# Fitting a minibinder to the strands of a glycoside hydrolase

A site made largely of β-strands poses two chemical problems at once. Its backbone amides and carbonyls need hydrogen-bond partners, while its side chains, many of them hydrophobic, need neighbors of suitable size and polarity. Here the target is a family 16 glycoside hydrolase protein from Sphingobacterium, possibly a single domain of it, and the binder is a 74-residue minibinder.

Target sequence: MACHVDAGGVGQVWEKYPRNGEIDIMEHLNFDNIIYQTTHSYYTLDLGQKENPKHFGTASVNIDAYNIYGISWYPDRIVFQLNGVDTFTYPRVDGVDPSQWPYDQPFYLLIDQQLGGSWVGEVNQDKLPVEMRVDWVKVYQ

Starting binder: MKPYPLPPPEIKGAKPGQVRVRYEPPPDPDSPPKIEIEIVNTAPGSVTVDIPIQIRDEDGEFEPVVIEIEIKTR

In silico complex, binder last:
Amino acid sequence: MACHVDAGGVGQVWEKYPRNGEIDIMEHLNFDNIIYQTTHSYYTLDLGQKENPKHFGTASVNIDAYNIYGISWYPDRIVFQLNGVDTFTYPRVDGVDPSQWPYDQPFYLLIDQQLGGSWVGEVNQDKLPVEMRVDWVKVYQ
Amino acid sequence: MKPYPLPPPEIKGAKPGQVRVRYEPPPDPDSPPKIEIEIVNTAPGSVTVDIPIQIRDEDGEFEPVVIEIEIKTR
Repeated sequence: MACHVDAGGVGQVWEKYPRNGEIDIMEHLNFDNIIYQTTHSYYTLDLGQKENPKHFGTASVNIDAYNIYGISWYPDRIVFQLNGVDTFTYPRVDGVDPSQWPYDQPFYLLIDQQLGGSWVGEVNQDKLPVEMRVDWVKVYQ
Repeated sequence: MKPYPLPPPEIKGAKPGQVRVRYEPPPDPDSPPKIEIEIVNTAPGSVTVDIPIQIRDEDGEFEPVVIEIEIKTR
């Protein structure tokens, strides 16, 4: 199966990606039982600083059920959650290039499904149609 | 914390019948809206559903934000 699901947001103030930043609350590939939770920025992509701090985490998931993907978004960190349990934290770090933290600007929220592409491979016609369902979206402040 | 007032989602890239969205506005200021999204894809391509509101202000008032999304991918 060649399907990519992404729920997250991108920054809106800075001119262009990746300086505007991206928070992938969840990414899911094909029928894998693992999801990815990732931040992207100029710091991680253009300056290559993917381990200072680590910019992603993974978590096991039951793909046959609804799962709750979330973040708690603070001035100094983004804490990711799966089903109410903290999974990965991306902290703001002092003393590094300022592009490390584009997450102090407005972001808009999006949900995307992509069928086919370089990292998921060719579409298997025997596995179509592919579905995704969002049961609810909630934002609190 | 209070519910952030999410507007109706906007659909991009969809062919007829690929996306169904149910949106019911909040029944009161202390309740979130109802948002349900179903995407069914039969061909290569990308379908995006936007929620067209800015989350997190740039004015320096930096209150914590919680986002939760319940999703089934199979």

All structures and outcomes here come from computer prediction, and none has been confirmed by experiment.

At the start, binder strands 3, 4 and 5 pair with the target's backbone, and flanking loops add side-chain contacts. Each design mutates the working design, meaning the best binder so far, and is compared with it. Residues belong to the binder unless identified as the target's.

## Leu6 to Trp, Val40 to Trp, Lys72 to Leu, Thr73 to His

Leu6, in a loop, rests on target Val137 and Val139, and Val40, in strand 3, on target Pro129 and Glu131. Lys72 in strand 5 touches target Ala65 and Tyr66, while the loop residue Thr73 touches target Val5 and hydrogen-bonds to target His28.

Together these mutations are predicted to weaken binding greatly, and they are dropped. His73 reaches target Met26 and Tyr69, but Trp6 loses target Val137 and Arg74 loses its salt bridge to target Asp64. The added bulk may displace neighbors, though no single mutation can be blamed.

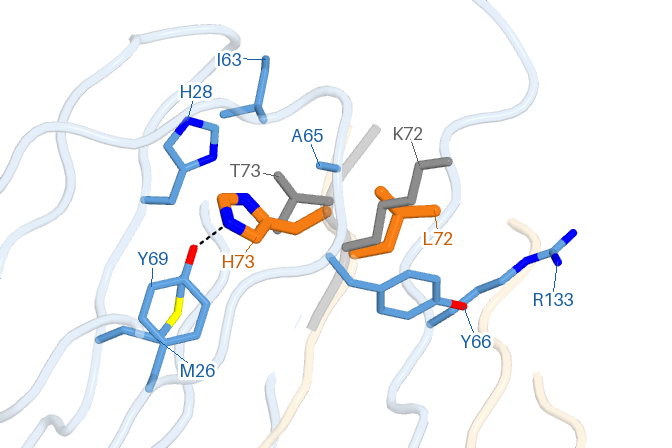
Thr73 to His and Lys72 to Leu near target His28, Tyr66 and Tyr69, with old side chains gray, new ones orange and target residues blue. Here and below, any dashes link polar atoms that lie close in one sampled model; a bond that most other predictions lack is treated as absent in the text.

## Ile39 to Met, Asp50 to Asn

Ile39 in strand 3 lies against target Gln113 and Met132, pairing with the latter's backbone. Asp50 in strand 4 only grazes target Tyr108, Leu109 and Leu110.

Computed binding goes down sharply, so the working design stays. The model cannot place this variant reliably. Flexible methionine may support the strand less well than β-branched isoleucine, but the two mutations are not separated.

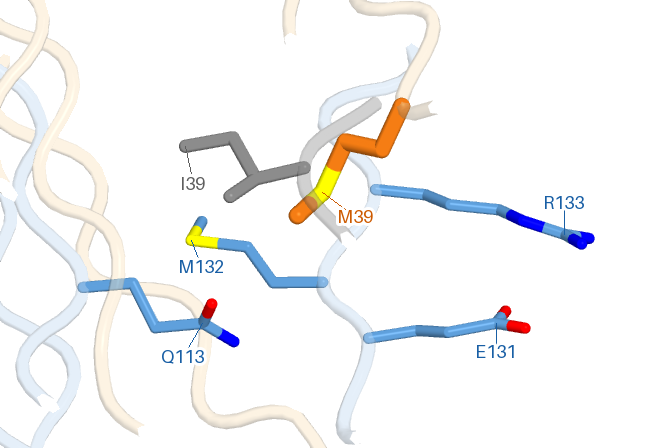
Ile39 to Met, superimposed on the earlier pose beside target Gln113 and Met132.

## Asp57 to Leu, Lys72 to Glu

Asp57 is a loop residue with no lasting target contact. Lys72, besides its side-chain contacts, bonds to the backbone of target Arg133.

Predicted binding is essentially unchanged, and neither mutation is kept. Leu57 finds target Trp73, Asp104 and Gln105, while Thr73 lets go of target His28, so gains and losses may cancel. Glu72 retains lysine's contacts despite the reversed charge.

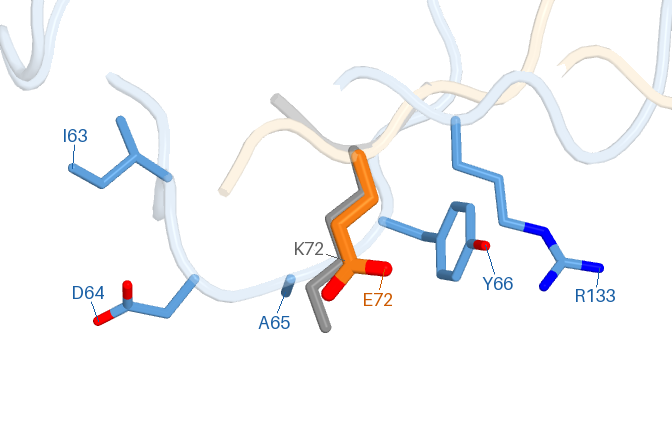
Lys72 to Glu beside target Ala65, Tyr66 and Arg133.

## Tyr4 to Asn, Val47 to Phe

Tyr4, in the N-terminal loop, touches target Val139 and bonds to its backbone. Val47 in strand 4 pairs with the backbone of target Gln113.

This design is predicted to bind much worse and is set aside. It yields no dependable structure of the complex. Losing a ring at position 4 could remove packing, and adding one at 47 could crowd the paired strands.

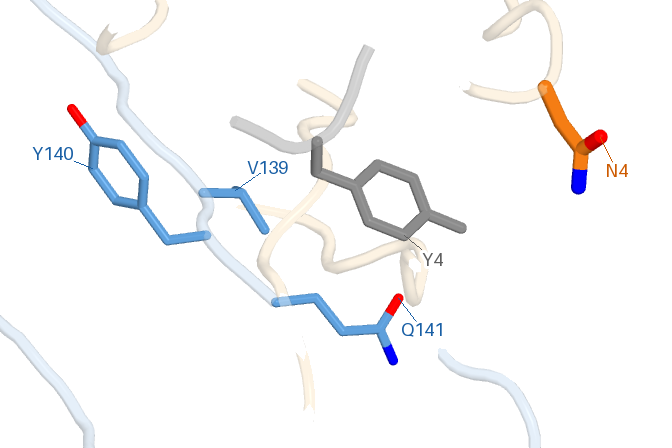
Tyr4 to Asn, overlaid on the earlier pose near target Val139, Tyr140 and Gln141.

## Val49 to Ile, Lys72 to Met

Val49 in strand 4 pairs with the backbone of target Ile111, and Lys72 lies on target Ala65 and Tyr66.

The pair is expected to leave affinity about where it is, so the working design stands. Both new residues reproduce the old contacts. Isoleucine preserves valine's branching, and methionine resembles lysine's hydrocarbon stem, which may be all that position 72 needs for packing.

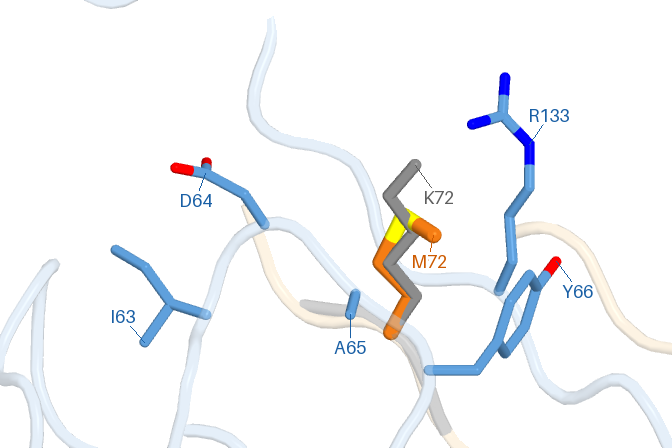
Lys72 to Met next to target Ala65 and Tyr66.

## Thr73 to Ser

Thr73 touches target Val5 and His28 and hydrogen-bonds to the histidine.

Computed binding holds steady, and threonine remains. Serine keeps the hydrogen bond and the contact with target Val5 but no longer packs against the histidine. Threonine's methyl group therefore seems dispensable.

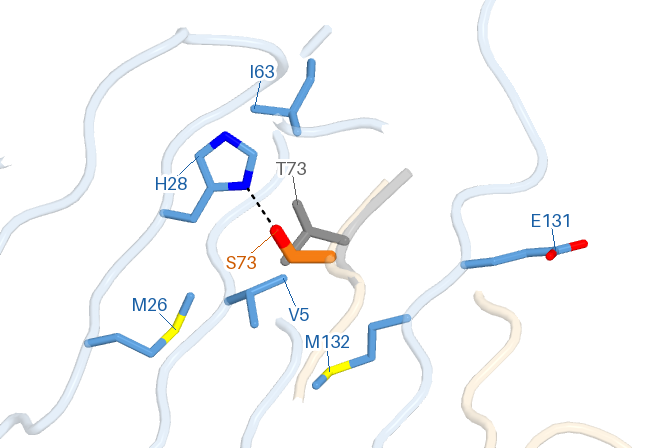
Thr73 to Ser near target Val5 and His28.

## Asn41 to Leu

Asn41 in strand 3 touches target Leu115 and pairs with the backbone of target Val130.

The mutation is predicted to strengthen binding, and this becomes the working design. Leu41 keeps both interactions and extends to target Gln113 and Gln114, while Ser46 also meets that Gln114. Leucine is close to asparagine in size, so the likely benefit is replacing a polar amide, costly to bury, with hydrocarbon that suits the target's leucine and glutamine stems.

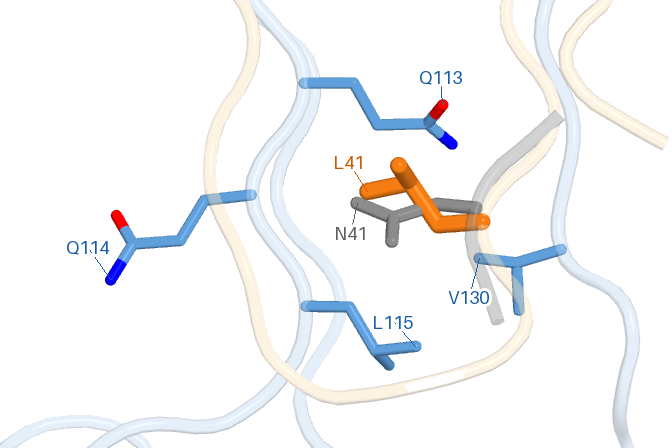
Asn41 to Leu among target Gln113, Gln114, Leu115 and Val130.

## Val40 to Thr, Asp50 to Ser, Glu63 to Arg, Ile69 to Leu

Val40 rests on target Pro129 and Glu131, Asp50 brushes target Leu109 and Leu110, and the loop residue Glu63 touches target Gln141. Ile69 in strand 5 contacts target Val137 and pairs with target Tyr69.

This combination is expected to enhance affinity, and all four mutations are carried forward. Leu69 additionally reaches target Ala7, Ile25 and Ile111, and Arg63 gains a backbone hydrogen bond with target Gln141. Thr40 and Ser50 keep their predecessors' contacts. Leucine's more distant branch point may fit this hydrophobic cluster better, although the credit belongs to the set.

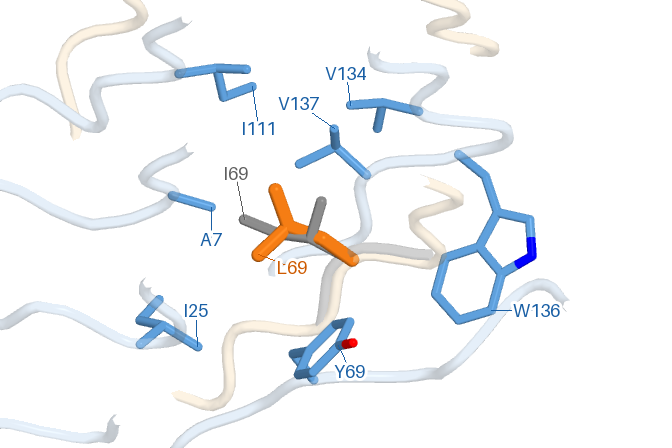
Ile69 to Leu amid target Ala7, Ile25, Ile111 and Val137.

## Ile35 to Leu, Ile55 to Val, Arg56 to Asn, Val65 to Lys

Ile35 in strand 3 touches target Val137. In the loop, Ile55 now lies against target Trp73, Asp104 and Gln105, and Arg56 forms a salt bridge with that aspartate. Val65 in strand 5 meets target Trp73 and Gln141.

The changes are predicted to impair binding and are not adopted. Leu35 keeps its contact and Lys65 adds a hydrogen bond to target Gln141, but Arg63 loses its own. Val55 scarcely reaches the target, and Asn56 has no stable contact. Shortening both loop side chains and removing the salt bridge plausibly accounts for the decline.

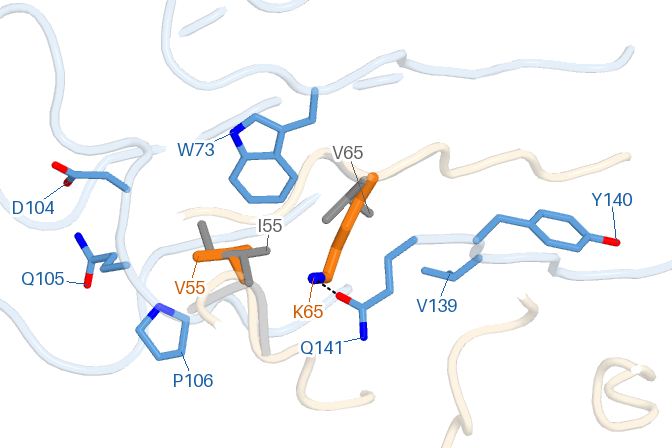
Val65 to Lys and Ile55 to Val around target Trp73, Gln105 and Gln141.

## Thr73 to Trp

Thr73 still sits against target Val5, hydrogen-bonded to target His28.

Tryptophan is expected to reduce affinity severely, so threonine stays. No trustworthy pose emerges. Since serine is tolerated here, the indole is probably too large, which also fits the earlier design containing histidine.

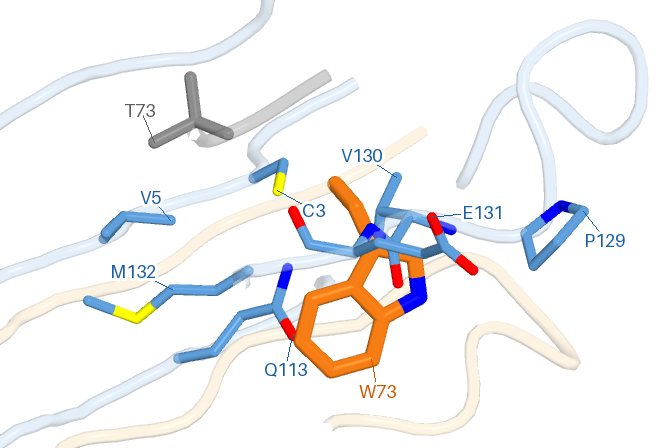
Thr73 to Trp, placed on the earlier pose near target Val5, Glu131 and Met132.

## Thr40 to Asn, Pro44 to Asn, Val47 to Leu, Arg74 to Ala

Thr40 contacts target Pro129 and Glu131, the loop residue Pro44 touches target Val123, and Val47 pairs with target Gln113. The terminal Arg74 now only skims target Phe31 and Glu131.

Computed binding falls steeply, leaving the working design in place. The variant's position is too uncertain to read contacts from. Removing two β-branched strand residues and a rigid proline may loosen the shape needed for pairing.

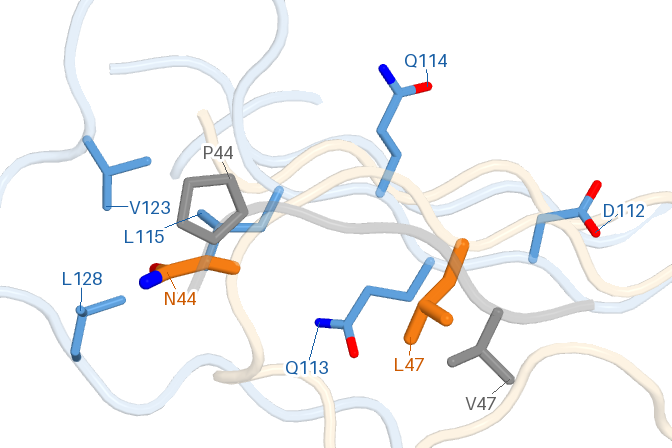
Val47 to Leu and Pro44 to Asn, mapped onto the earlier pose near target Gln113, Leu115 and Val123.

## Glu36 to Leu, Phe62 to Ile, Val65 to Glu, Ile67 to Ala

Glu36 in strand 3 sits near the like-charged target Asp135. The loop residue Phe62 covers target Trp73, Tyr74, Pro75 and Asp104. In strand 5, Val65 touches target Trp73 and Gln141, and Ile67 nestles among target Ile25, Ile71, Trp73 and Val139.

The result is predicted to bind far worse and is discarded. Without a reliable pose the cause is uncertain, but any relief of charge repulsion is probably outweighed by stripping hydrophobic surface from around target Trp73.

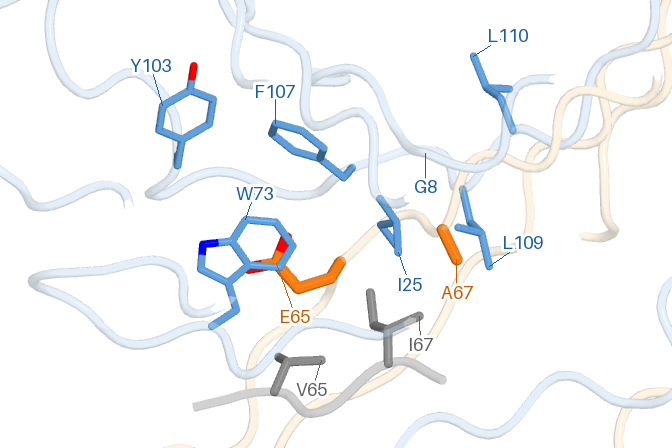
Ile67 to Ala and Val65 to Glu, superimposed on the earlier pose near target Ile25 and Trp73.

## Lys72 to Ile, Arg74 to Glu

Lys72 lies on target Ala65 and Tyr66, and Arg74 makes only light contact with target Phe31 and Glu131.

The prediction shows little change in binding, and neither mutation is retained. Ile72 keeps lysine's contacts. Glu74 bonds to the backbone of target Glu131 but brings like charges together, which may offset the gain.

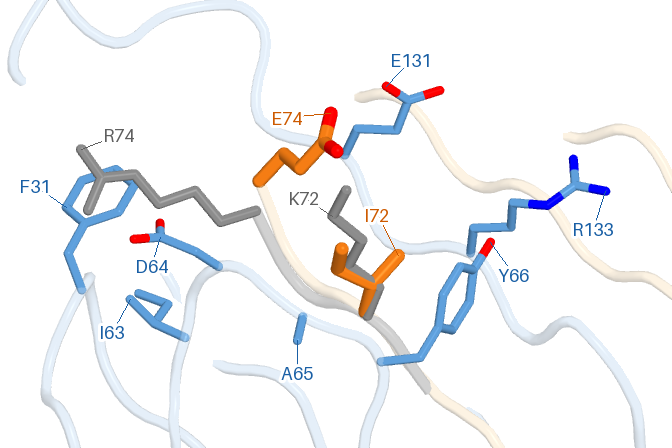
Lys72 to Ile and Arg74 to Glu near target Ala65, Tyr66 and Glu131.

## Leu6 to Val, Val47 to Ala, Ile55 to Val, Thr73 to Phe

Leu6 touches target Val137 and Val139, and Val47 pairs with target Gln113. Ile55 meets target Trp73, Asp104 and Gln105, while Thr73 bonds to target His28.

These mutations are predicted to impair binding heavily, and the working design is unchanged. The model finds no convincing placement. Another ring at position 73 is a likely culprit, though the three shortened side chains may contribute.

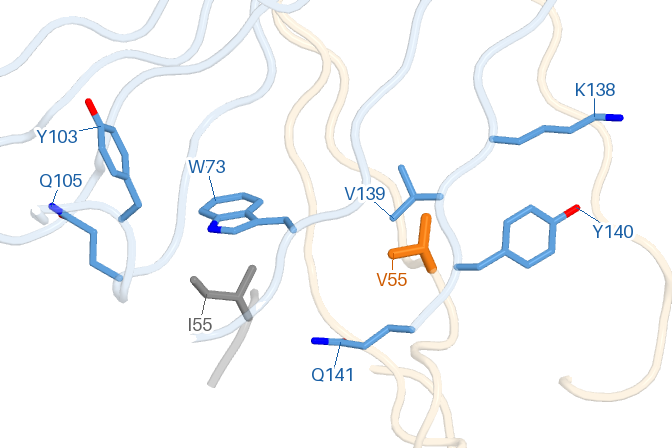
Ile55 to Val, overlaid on the earlier pose near target Trp73 and Gln105.

## Ile51 to Leu, Ile55 to Pro

Ile51 in strand 4 touches target Leu109 and pairs with its backbone. Ile55 lies in the following loop, against target Trp73, Asp104 and Gln105.

Computed binding goes up, and both mutations enter the working design. Leu51 preserves the old contacts. Pro55 stays against target Trp73 and Gln105 and gains a backbone hydrogen bond with target Gln141. Proline may hold the loop in a useful shape that valine cannot, but its effect is not isolated.

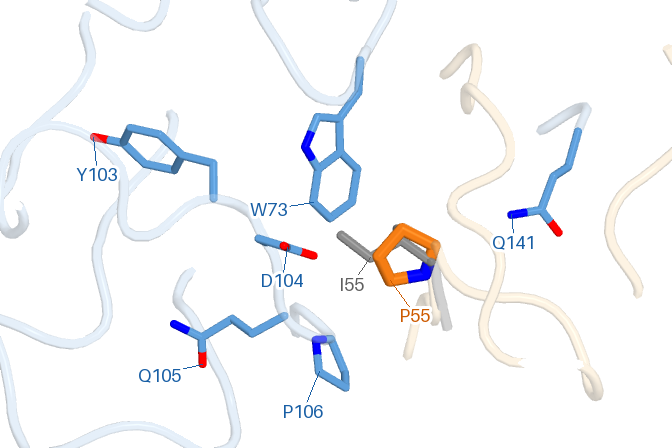
Ile55 to Pro beside target Trp73, Gln105 and Gln141.

## Ile53 to Val, Glu70 to Asp

Ile53 in strand 4 pairs with target Phe107 and touches target Leu109 and Val139. Glu70 in strand 5 contacts target Tyr66, Ile68, Asp135 and Trp136.

Predicted affinity stays about level, so neither is kept. Val53 retains the backbone pairing but loses the packing, apparently at little cost. Asp70 reproduces glutamate's contacts, including its closeness to the negative charge of target Asp135.

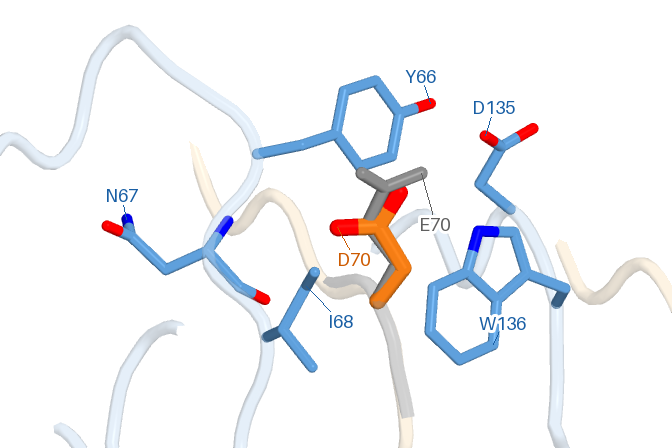
Glu70 to Asp near target Tyr66, Asp135 and Trp136.

## What the target asks of a binder

The best design carries Thr40, Leu41, Ser50, Leu51, Pro55, Arg63 and Leu69. It has a confidently modelled interface and is predicted to bind far better than the start.

Final binder: MKPYPLPPPEIKGAKPGQVRVRYEPPPDPDSPPKIEIEITLTAPGSVTVSLPIQPRDEDGEFRPVVIELEIKTR

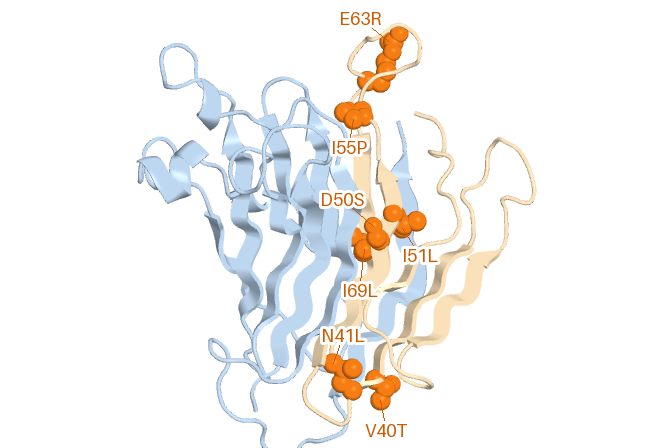
The final complex, with the target pale blue, the binder pale orange and the side chains that differ from the start as orange spheres.

The predictions favor preserving backbone pairing along strands 3, 4 and 5, supported by hydrophobic side chains. Leucine at 41, facing target Leu115, is the only individually demonstrated gain in computed binding. Leucine at 69 and proline at 55 belong to favorable combinations. Ile39, Val47, Phe62, Val65, Ile67 and the salt-bridging Arg56 are worth keeping, although the evidence comes from grouped mutations.

Position 73 appears to need a small side chain, with a hydroxyl suited to target His28, whereas 72 accepts varied chemistry. The predictions argue against rings at 73, against stripping the packing around target Trp73, and against counting on an extra contact that comes at the expense of its neighbors.